Mutating a minibinder against a YceI family protein from Flavobacteriia

Target sequence: MTRKITYIITTLLLSFGLFAQQYSISSDSEVKVEGTSNVHDWSAVVEDVRVSGGSSTSLVGLKVEFIVESMKSGDRLMDKRIHKTLNSEDHPKIVFNVTESERNGETLTMKGNLTINGVKKDITVVAKVTETSNGLTISGKQTILFTDYGMDAPSFMFGAMKVGNEVQIVYNVVLTR

Starting binder (63 residues): DISPMLRSILDQALEARAAGDTVRIARLVLGDVSDDEIIPESIADSVQHAEGPLAWYLEQKAQ

Predicted structure:
Amino acid sequence: MTRKITYIITTLLLSFGLFAQQYSISSDSEVKVEGTSNVHDWSAVVEDVRVSGGSSTSLVGLKVEFIVESMKSGDRLMDKRIHKTLNSEDHPKIVFNVTESERNGETLTMKGNLTINGVKKDITVVAKVTETSNGLTISGKQTILFTDYGMDAPSFMFGAMKVGNEVQIVYNVVLTR
Amino acid sequence: DISPMLRSILDQALEARAAGDTVRIARLVLGDVSDDEIIPESIADSVQHAEGPLAWYLEQKAQ
Repeated sequence: MTRKITYIITTLLLSFGLFAQQYSISSDSEVKVEGTSNVHDWSAVVEDVRVSGGSSTSLVGLKVEFIVESMKSGDRLMDKRIHKTLNSEDHPKIVFNVTESERNGETLTMKGNLTINGVKKDITVVAKVTETSNGLTISGKQTILFTDYGMDAPSFMFGAMKVGNEVQIVYNVVLTR
Repeated sequence: DISPMLRSILDQALEARAAGDTVRIARLVLGDVSDDEIIPESIADSVQHAEGPLAWYLEQKAQ
């Protein structure tokens, strides 16, 4: 009599779905550029904002892309000039990459590089952060100068209307996971 | 106050608007547009709604 010993070889596949928890941007988000001129103030909404990278526990490695040609001011002549000034043909995206992130209560401090017109600069962004049931809301303002990124502020009407060199990026970003 | 140059260009834009010459409005407002740059009809037509600096100017004149 031969005894057969059956060994059950259990192949254990450890697959726990933490790697699918990158943040996505919600359509509830708003990113707005506010500026001045010697004639009137203006604003433009960035209608196409894309987010990738990061993790469920950290904003480090987060990449935010602003599609330049999706900027809409409500004035198509203004839009045409804004897109040209931002050099959208050669640099279709403005990109913010988060390299450091620290939260203290509702204050979020992010360090990263911001690229506009192909010019990369390290910046610090201080924002309000609020946890939601399925993500984060991040809001605040960021001052940008055209001249810091190798651009001249646009003009209109043969130079009679001059856009101010300072703009504010005003954002309310809703991230979900 | 409005500079004499700004006023002159805005007055010409109003005359062009009264004549229905939307391409001329767009060229006046953009300035520095080369002669061979094509202004799409959809952009030129948008200026008929009196937005931006022309709408601002009309509001100033109404005061």

Every structure, gain, loss and neutral effect described here was computed rather than measured.

Step 1. G52E seemed to enhance predicted affinity greatly. In the binder's third helix, glycine had only grazed target H40 and D75, whereas glutamate lay against H40. The binder also shifted: its E41 formed a salt bridge with target K80, and its D45 with R76 and K80, while some hydrophobic contacts with target L77 and M157 were lost. The gain may have owed more to this new charge pairing than to the glutamate itself. G52E was carried forward.

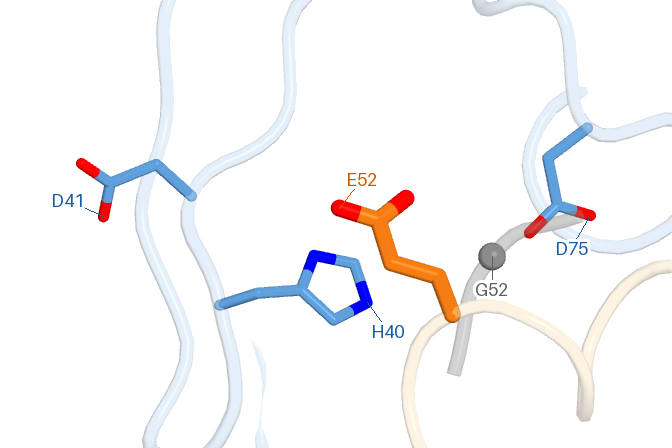
G52E beside target H40, D41 and D75, with the old side chain gray, the new one orange and target residues blue. In every panel, a dashed line is a polar contact in that particular model; only those that persist from model to model count as bonds in the text.

Step 2. Carrying Q48H, the binder was predicted to bind much as before. In helix 3, glutamine had hydrogen-bonded to the backbone of target G74 and to both the backbone and side chain of R76. Histidine kept only the G74 bond, suggesting that the R76 bonds were dispensable or were offset by a new contact between binder D45 and R76. Q48 was retained.

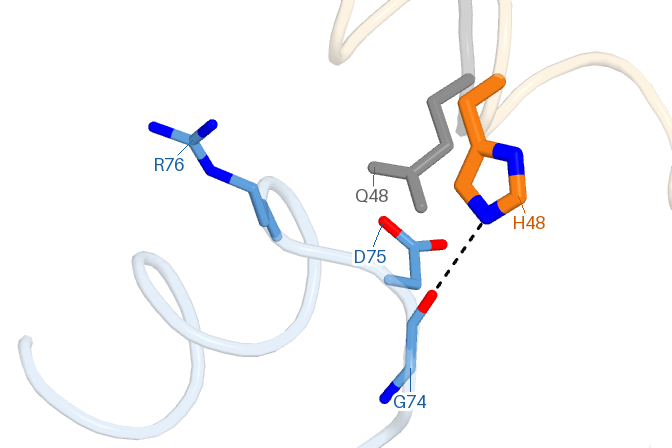
Q48H with target G74, D75 and R76.

Step 3. I9T rendered the binder far less potent in prediction than the best design so far. Isoleucine in helix 1 had rested against M157 and F158, in a hydrophobic loop of the target. The variant could not be placed reliably, perhaps because the smaller, polar threonine suited that surface poorly. It was discarded.

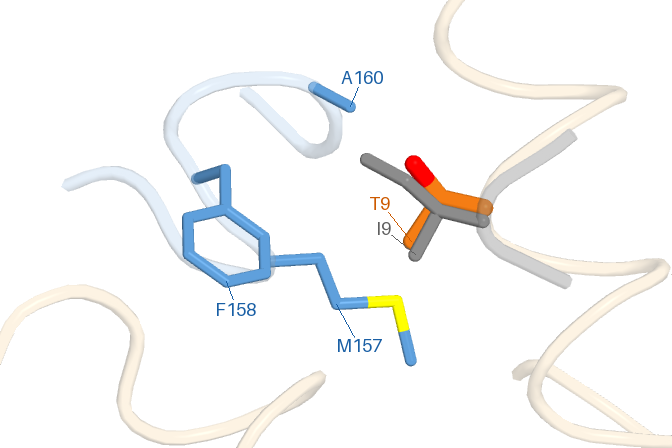
I9T with target M157, F158 and A160.

Step 4. With L30I and E41D, the binder's modelled hold loosened sharply. In helix 2, isoleucine preserved leucine's contact with target L77 and added a backbone hydrogen bond to R81. The shorter aspartate in helix 3, however, lost the salt bridge to target K80, and binder Q48 lost its bonds to R76. Either mutation could have been responsible, and neither was kept.

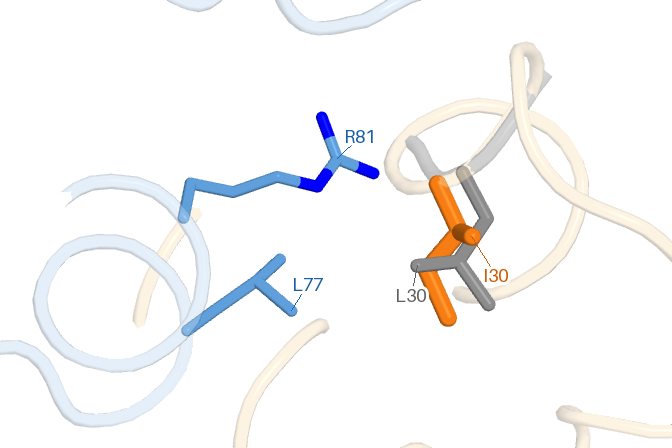
L30I with target L77 and R81.

Step 5. The H49N and E52D variant had far weaker predicted binding than the best design so far. In helix 3, H49 had hydrogen-bonded to target D75 while nestling among L77, F156 and M161, and E52 had touched target H40. No dependable binding mode emerged. The shorter side chains may have fallen short of these partners, though their effects could not be separated. Both were dropped.

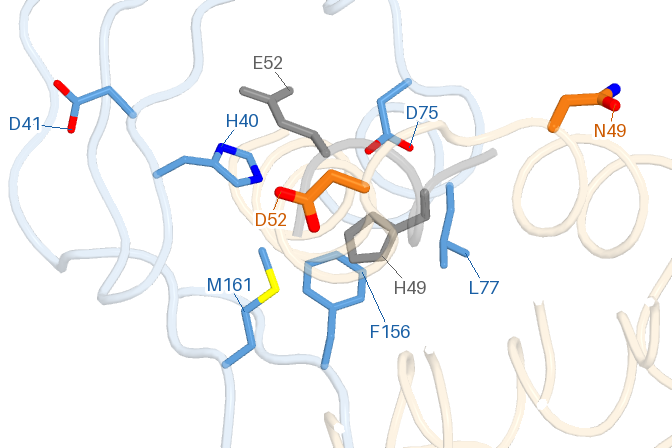
H49N and E52D laid onto the earlier design's pose, with target H40, D41, D75, L77, F156 and M161.

Step 6. I9L appeared to diminish computed affinity severely, leaving no convincing placement on the target. Leucine matches isoleucine in size and hydrophobicity but branches farther from the backbone. Together with I9T, this suggested that the position facing target M157 and F158 required a particular shape as well as a nonpolar side chain. I9 stayed.

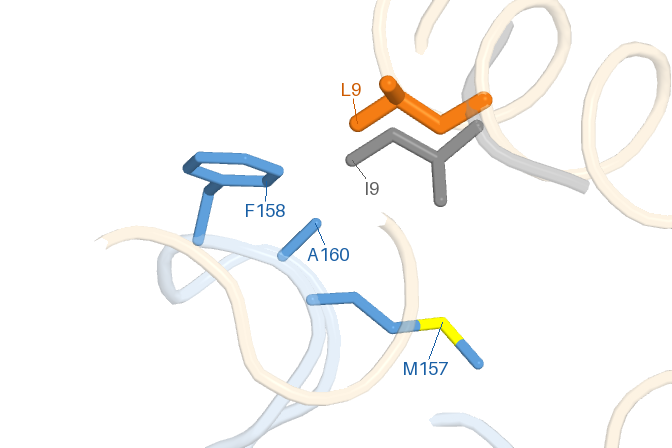
I9L laid onto the earlier design's pose, with target M157, F158 and A160.

Step 7. Bearing L30N and D45E, the binder was expected to bind much less readily. Asparagine still touched target L77, but with a polar group. In helix 3, D45 had bridged target R76 and K80; the longer glutamate kept R76, lost K80 and approached the like-charged target D75. Binder E41 also lost its bridge to K80, although binder E37 gained one. Either mismatch might have contributed, and the pair was rejected.

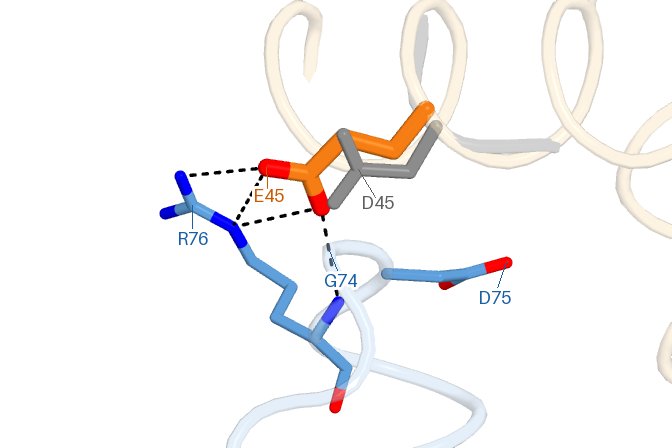
D45E with target G74, D75 and R76, the old binder laid onto the new pose.

Step 8. V29W with E41Q made the binder far less potent by prediction. In helix 2, V29 had shared a backbone-to-backbone hydrogen bond with target M157, and E41 had paired with target K80. The variant found no credible fit. Bulky tryptophan may have prevented the close backbone approach, and neutral glutamine cannot form a salt bridge, but neither effect was isolated. Both were set aside.

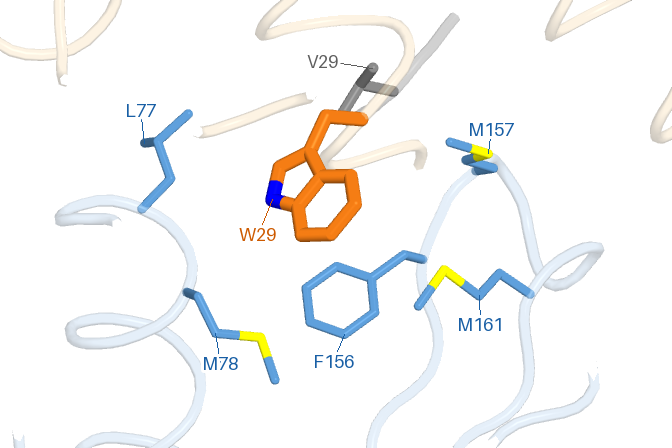
V29W with target L77, M78, F156, M157 and M161.

Step 9. With D36E, the binder's predicted hold tightened. Neither aspartate nor glutamate at this loop position touched the target consistently, so the contacts did not explain the gain. D36E joined G52E in the best design so far.

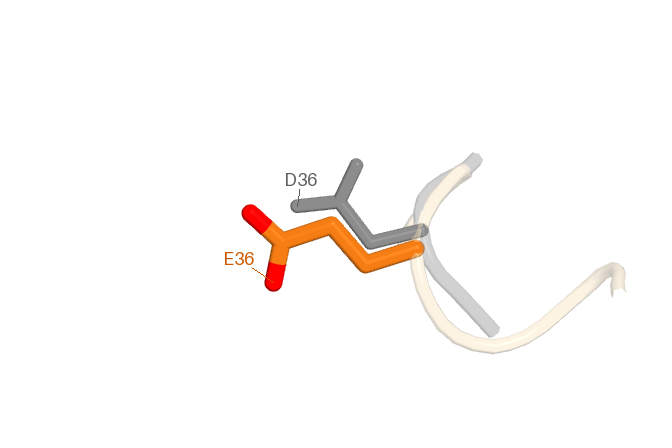
D36E, with no target residue close enough to be drawn.

Step 10. For the L28N and E52M variant, computed binding was far weaker, and its position on the target was uncertain. L28 in helix 2 had only brushed target M157 and F158, so asparagine may have disturbed the binder's own packing. Methionine also removed the charge beside target H40. The causes remained entangled, and neither mutation was kept.

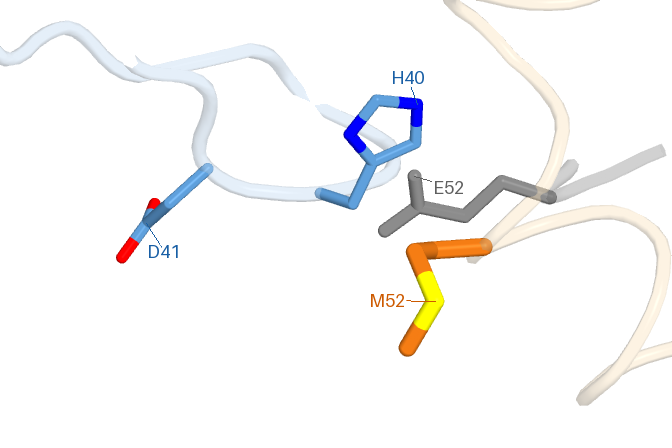
E52M laid onto the earlier design's pose, with target H40 and D41.

Step 11. H49M seemed to reduce predicted affinity steeply. Methionine touched the same target residues as histidine (D75, L77, F156 and M161) but lost the hydrogen bond to D75. The site apparently called for a side chain that could both fill a largely hydrophobic hollow and satisfy the acid at its edge. H49 was retained.

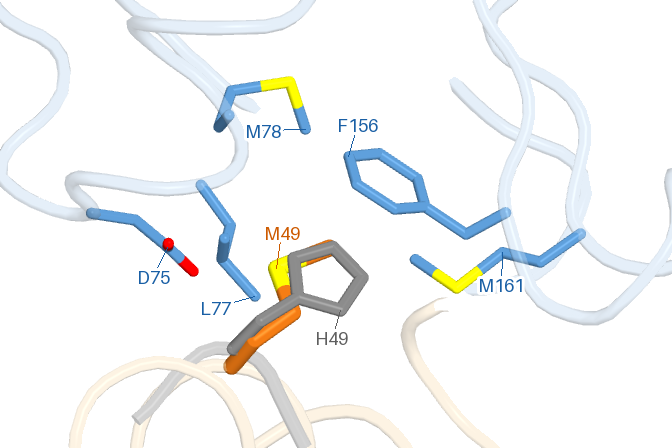
H49M with target D75, L77, M78, F156 and M161.

Step 12. Given E52G and P53A, the binder was predicted to bind more readily. Both mutations reduced direct contact from helix 3: glycine only skimmed target H40, and alanine had little of proline's contact with V39, H40, M157 and M161. Meanwhile, binder L6 gained contact with target V39, and binder W56 with H40. Removing proline may have relaxed the helix, although neither mutation was tested alone here. Both were carried forward, and the salt bridges from step 1 persisted without E52.

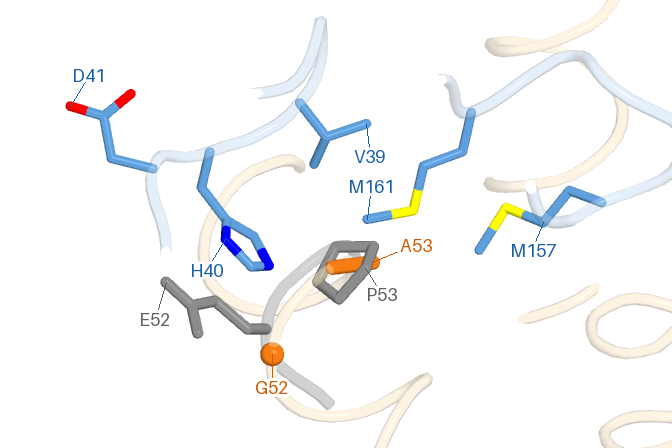
P53A and E52G with target V39, H40, D41, M157 and M161.

Step 13. R27Y left the binder less potent in the model than the best design so far. In helix 2, arginine had scarcely reached target F158, whereas tyrosine lay against it, and binder D35 gained a salt bridge with target K84. These added contacts did not account for the decline. R27 stayed.

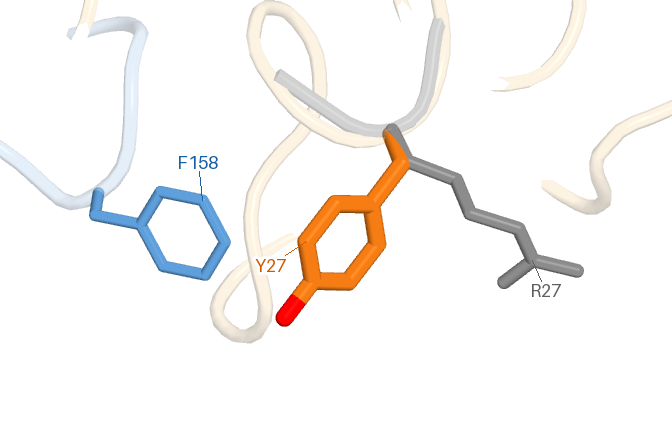
R27Y with target F158.

Step 14. With L30M, the computed hold loosened greatly. Methionine kept the contact with target L77, extended to F156 and made a backbone hydrogen bond to R81, but binder E41 and D45 both lost their salt bridges to target K80. The longer side chain may have nudged the binder away from that charge pairing. L30 was kept.

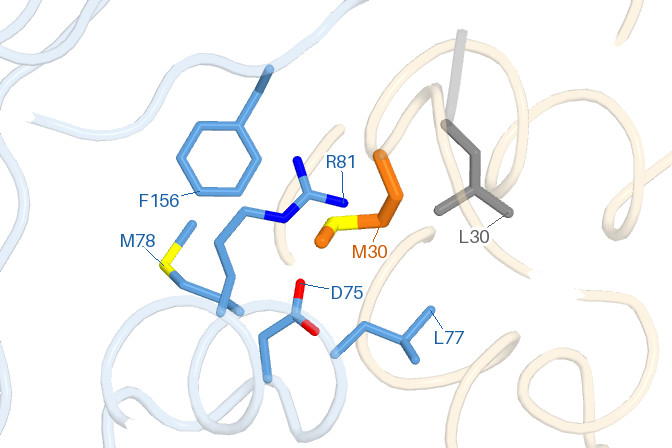
L30M with target D75, L77, M78, R81 and F156.

Step 15. The L10F variant showed far weaker predicted binding than the best design so far. Leucine in helix 1 had touched target M157, and phenylalanine reached V39 as well. No lost contact explained the result, though the rigid ring may have been too large for the space. It was not adopted.

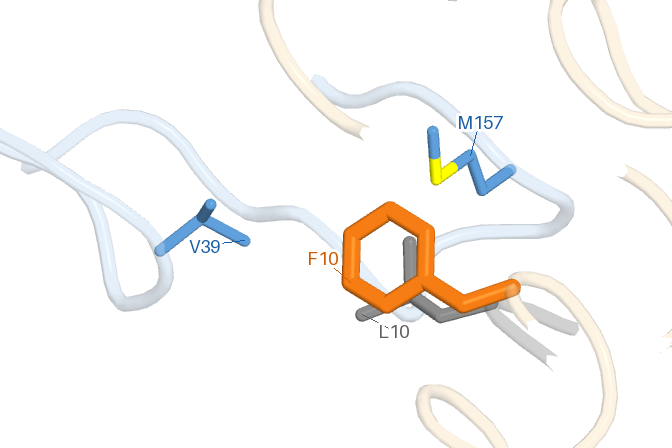
L10F with target V39 and M157.

Step 16. D45E, this time alone, appeared to diminish modelled affinity greatly. As in step 7, glutamate kept the bridge to target R76 but gave up K80 and L77 and came close to D75. Binder E41 lost K80 too, and binder Q48 lost its bonds to the target backbone. One extra methylene group apparently sufficed to misplace the charge and unsettle its neighbours. D45 remained.

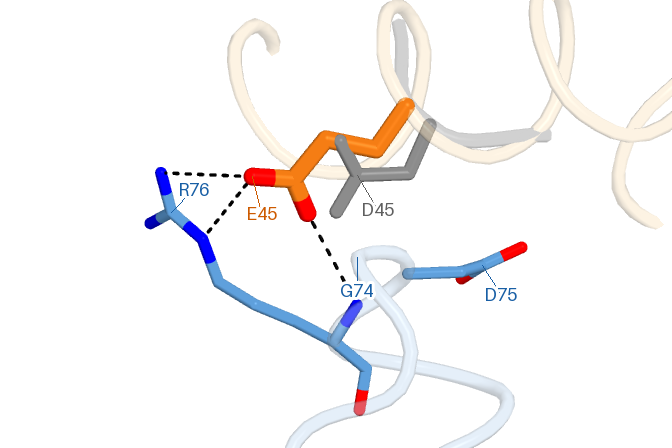
D45E with target G74, D75 and R76, the old binder laid onto the new pose.

Step 17. With D32N in place, the binder was expected to bind about as before. Both residues at this loop position leaned on target F158, suggesting that the contact depended little on charge. D32 was left unchanged.

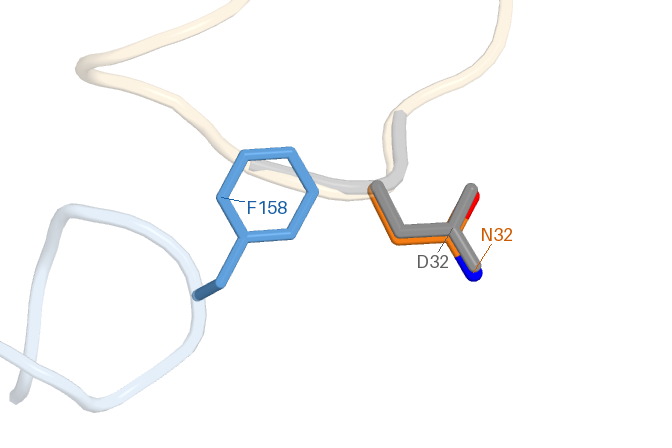
D32N with target F158.

Step 18. L28K rendered the binder far less potent in prediction, with no trustworthy bound arrangement. Leucine had made only glancing contact with target M157 and F158. As with asparagine in step 10, a polar replacement may have disrupted the packing of helix 2 or suited the nearby hydrophobic loop poorly. L28 was retained.

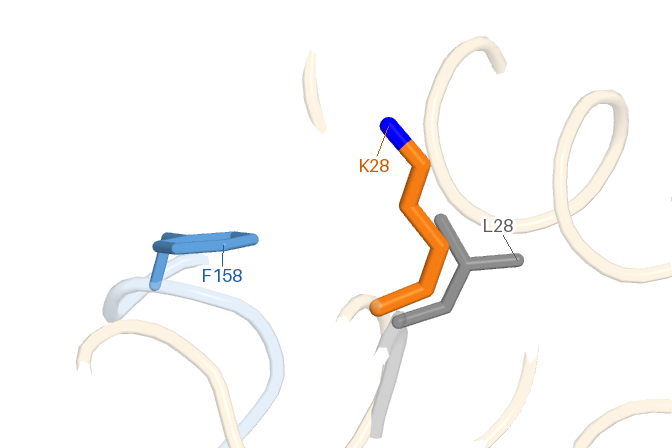
L28K with target F158.

The best design overall came from step 12 and differed from the start only by D36E and P53A, since position 52 had returned to glycine. Its interface was modelled with confidence, and its predicted binding was far stronger than that of the starting binder.

Final binder: DISPMLRSILDQALEARAAGDTVRIARLVLGDVSDEEIIPESIADSVQHAEGALAWYLEQKAQ

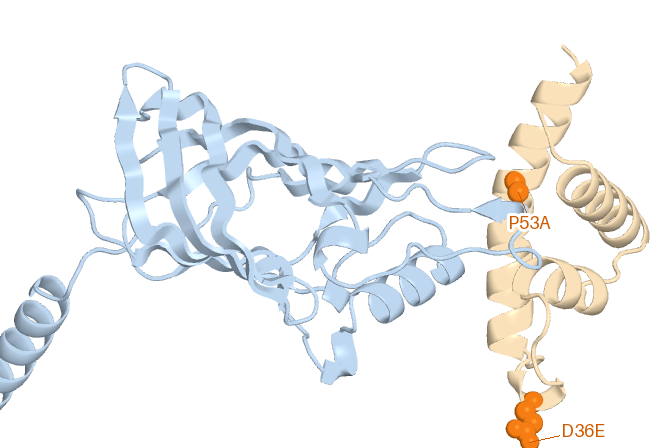
The whole final complex, with the target pale blue, the binder pale orange and the side chains that differ from the start as orange spheres.

The predictions favored closely fitted nonpolar side chains against the target's V39, M157, F158 and A160, supplied by binder M5, L6, I9 and L10. Binder V29 held a backbone hydrogen bond with target M157, L30 covered target L77, and W56 lay against target V39 and H40 while bonding to the V39 backbone. On the polar side, they favored acids of the right length, binder E41 and D45, facing target K80 and R76, and a histidine at binder position 49 that bonded to target D75 while touching L77, F156 and M161. Binder positions 32 and 48 tolerated the polar replacements tried, and the best design had glutamate at 36 and small residues at 52 and 53.

The predictions disfavored reshaping binder I9 or L30, enlarging L10, making L28 polar, removing the hydrogen bond from H49, and extending D45 toward the target's D75. Preserving the existing fit and charge pairing generally fared better than adding contacts.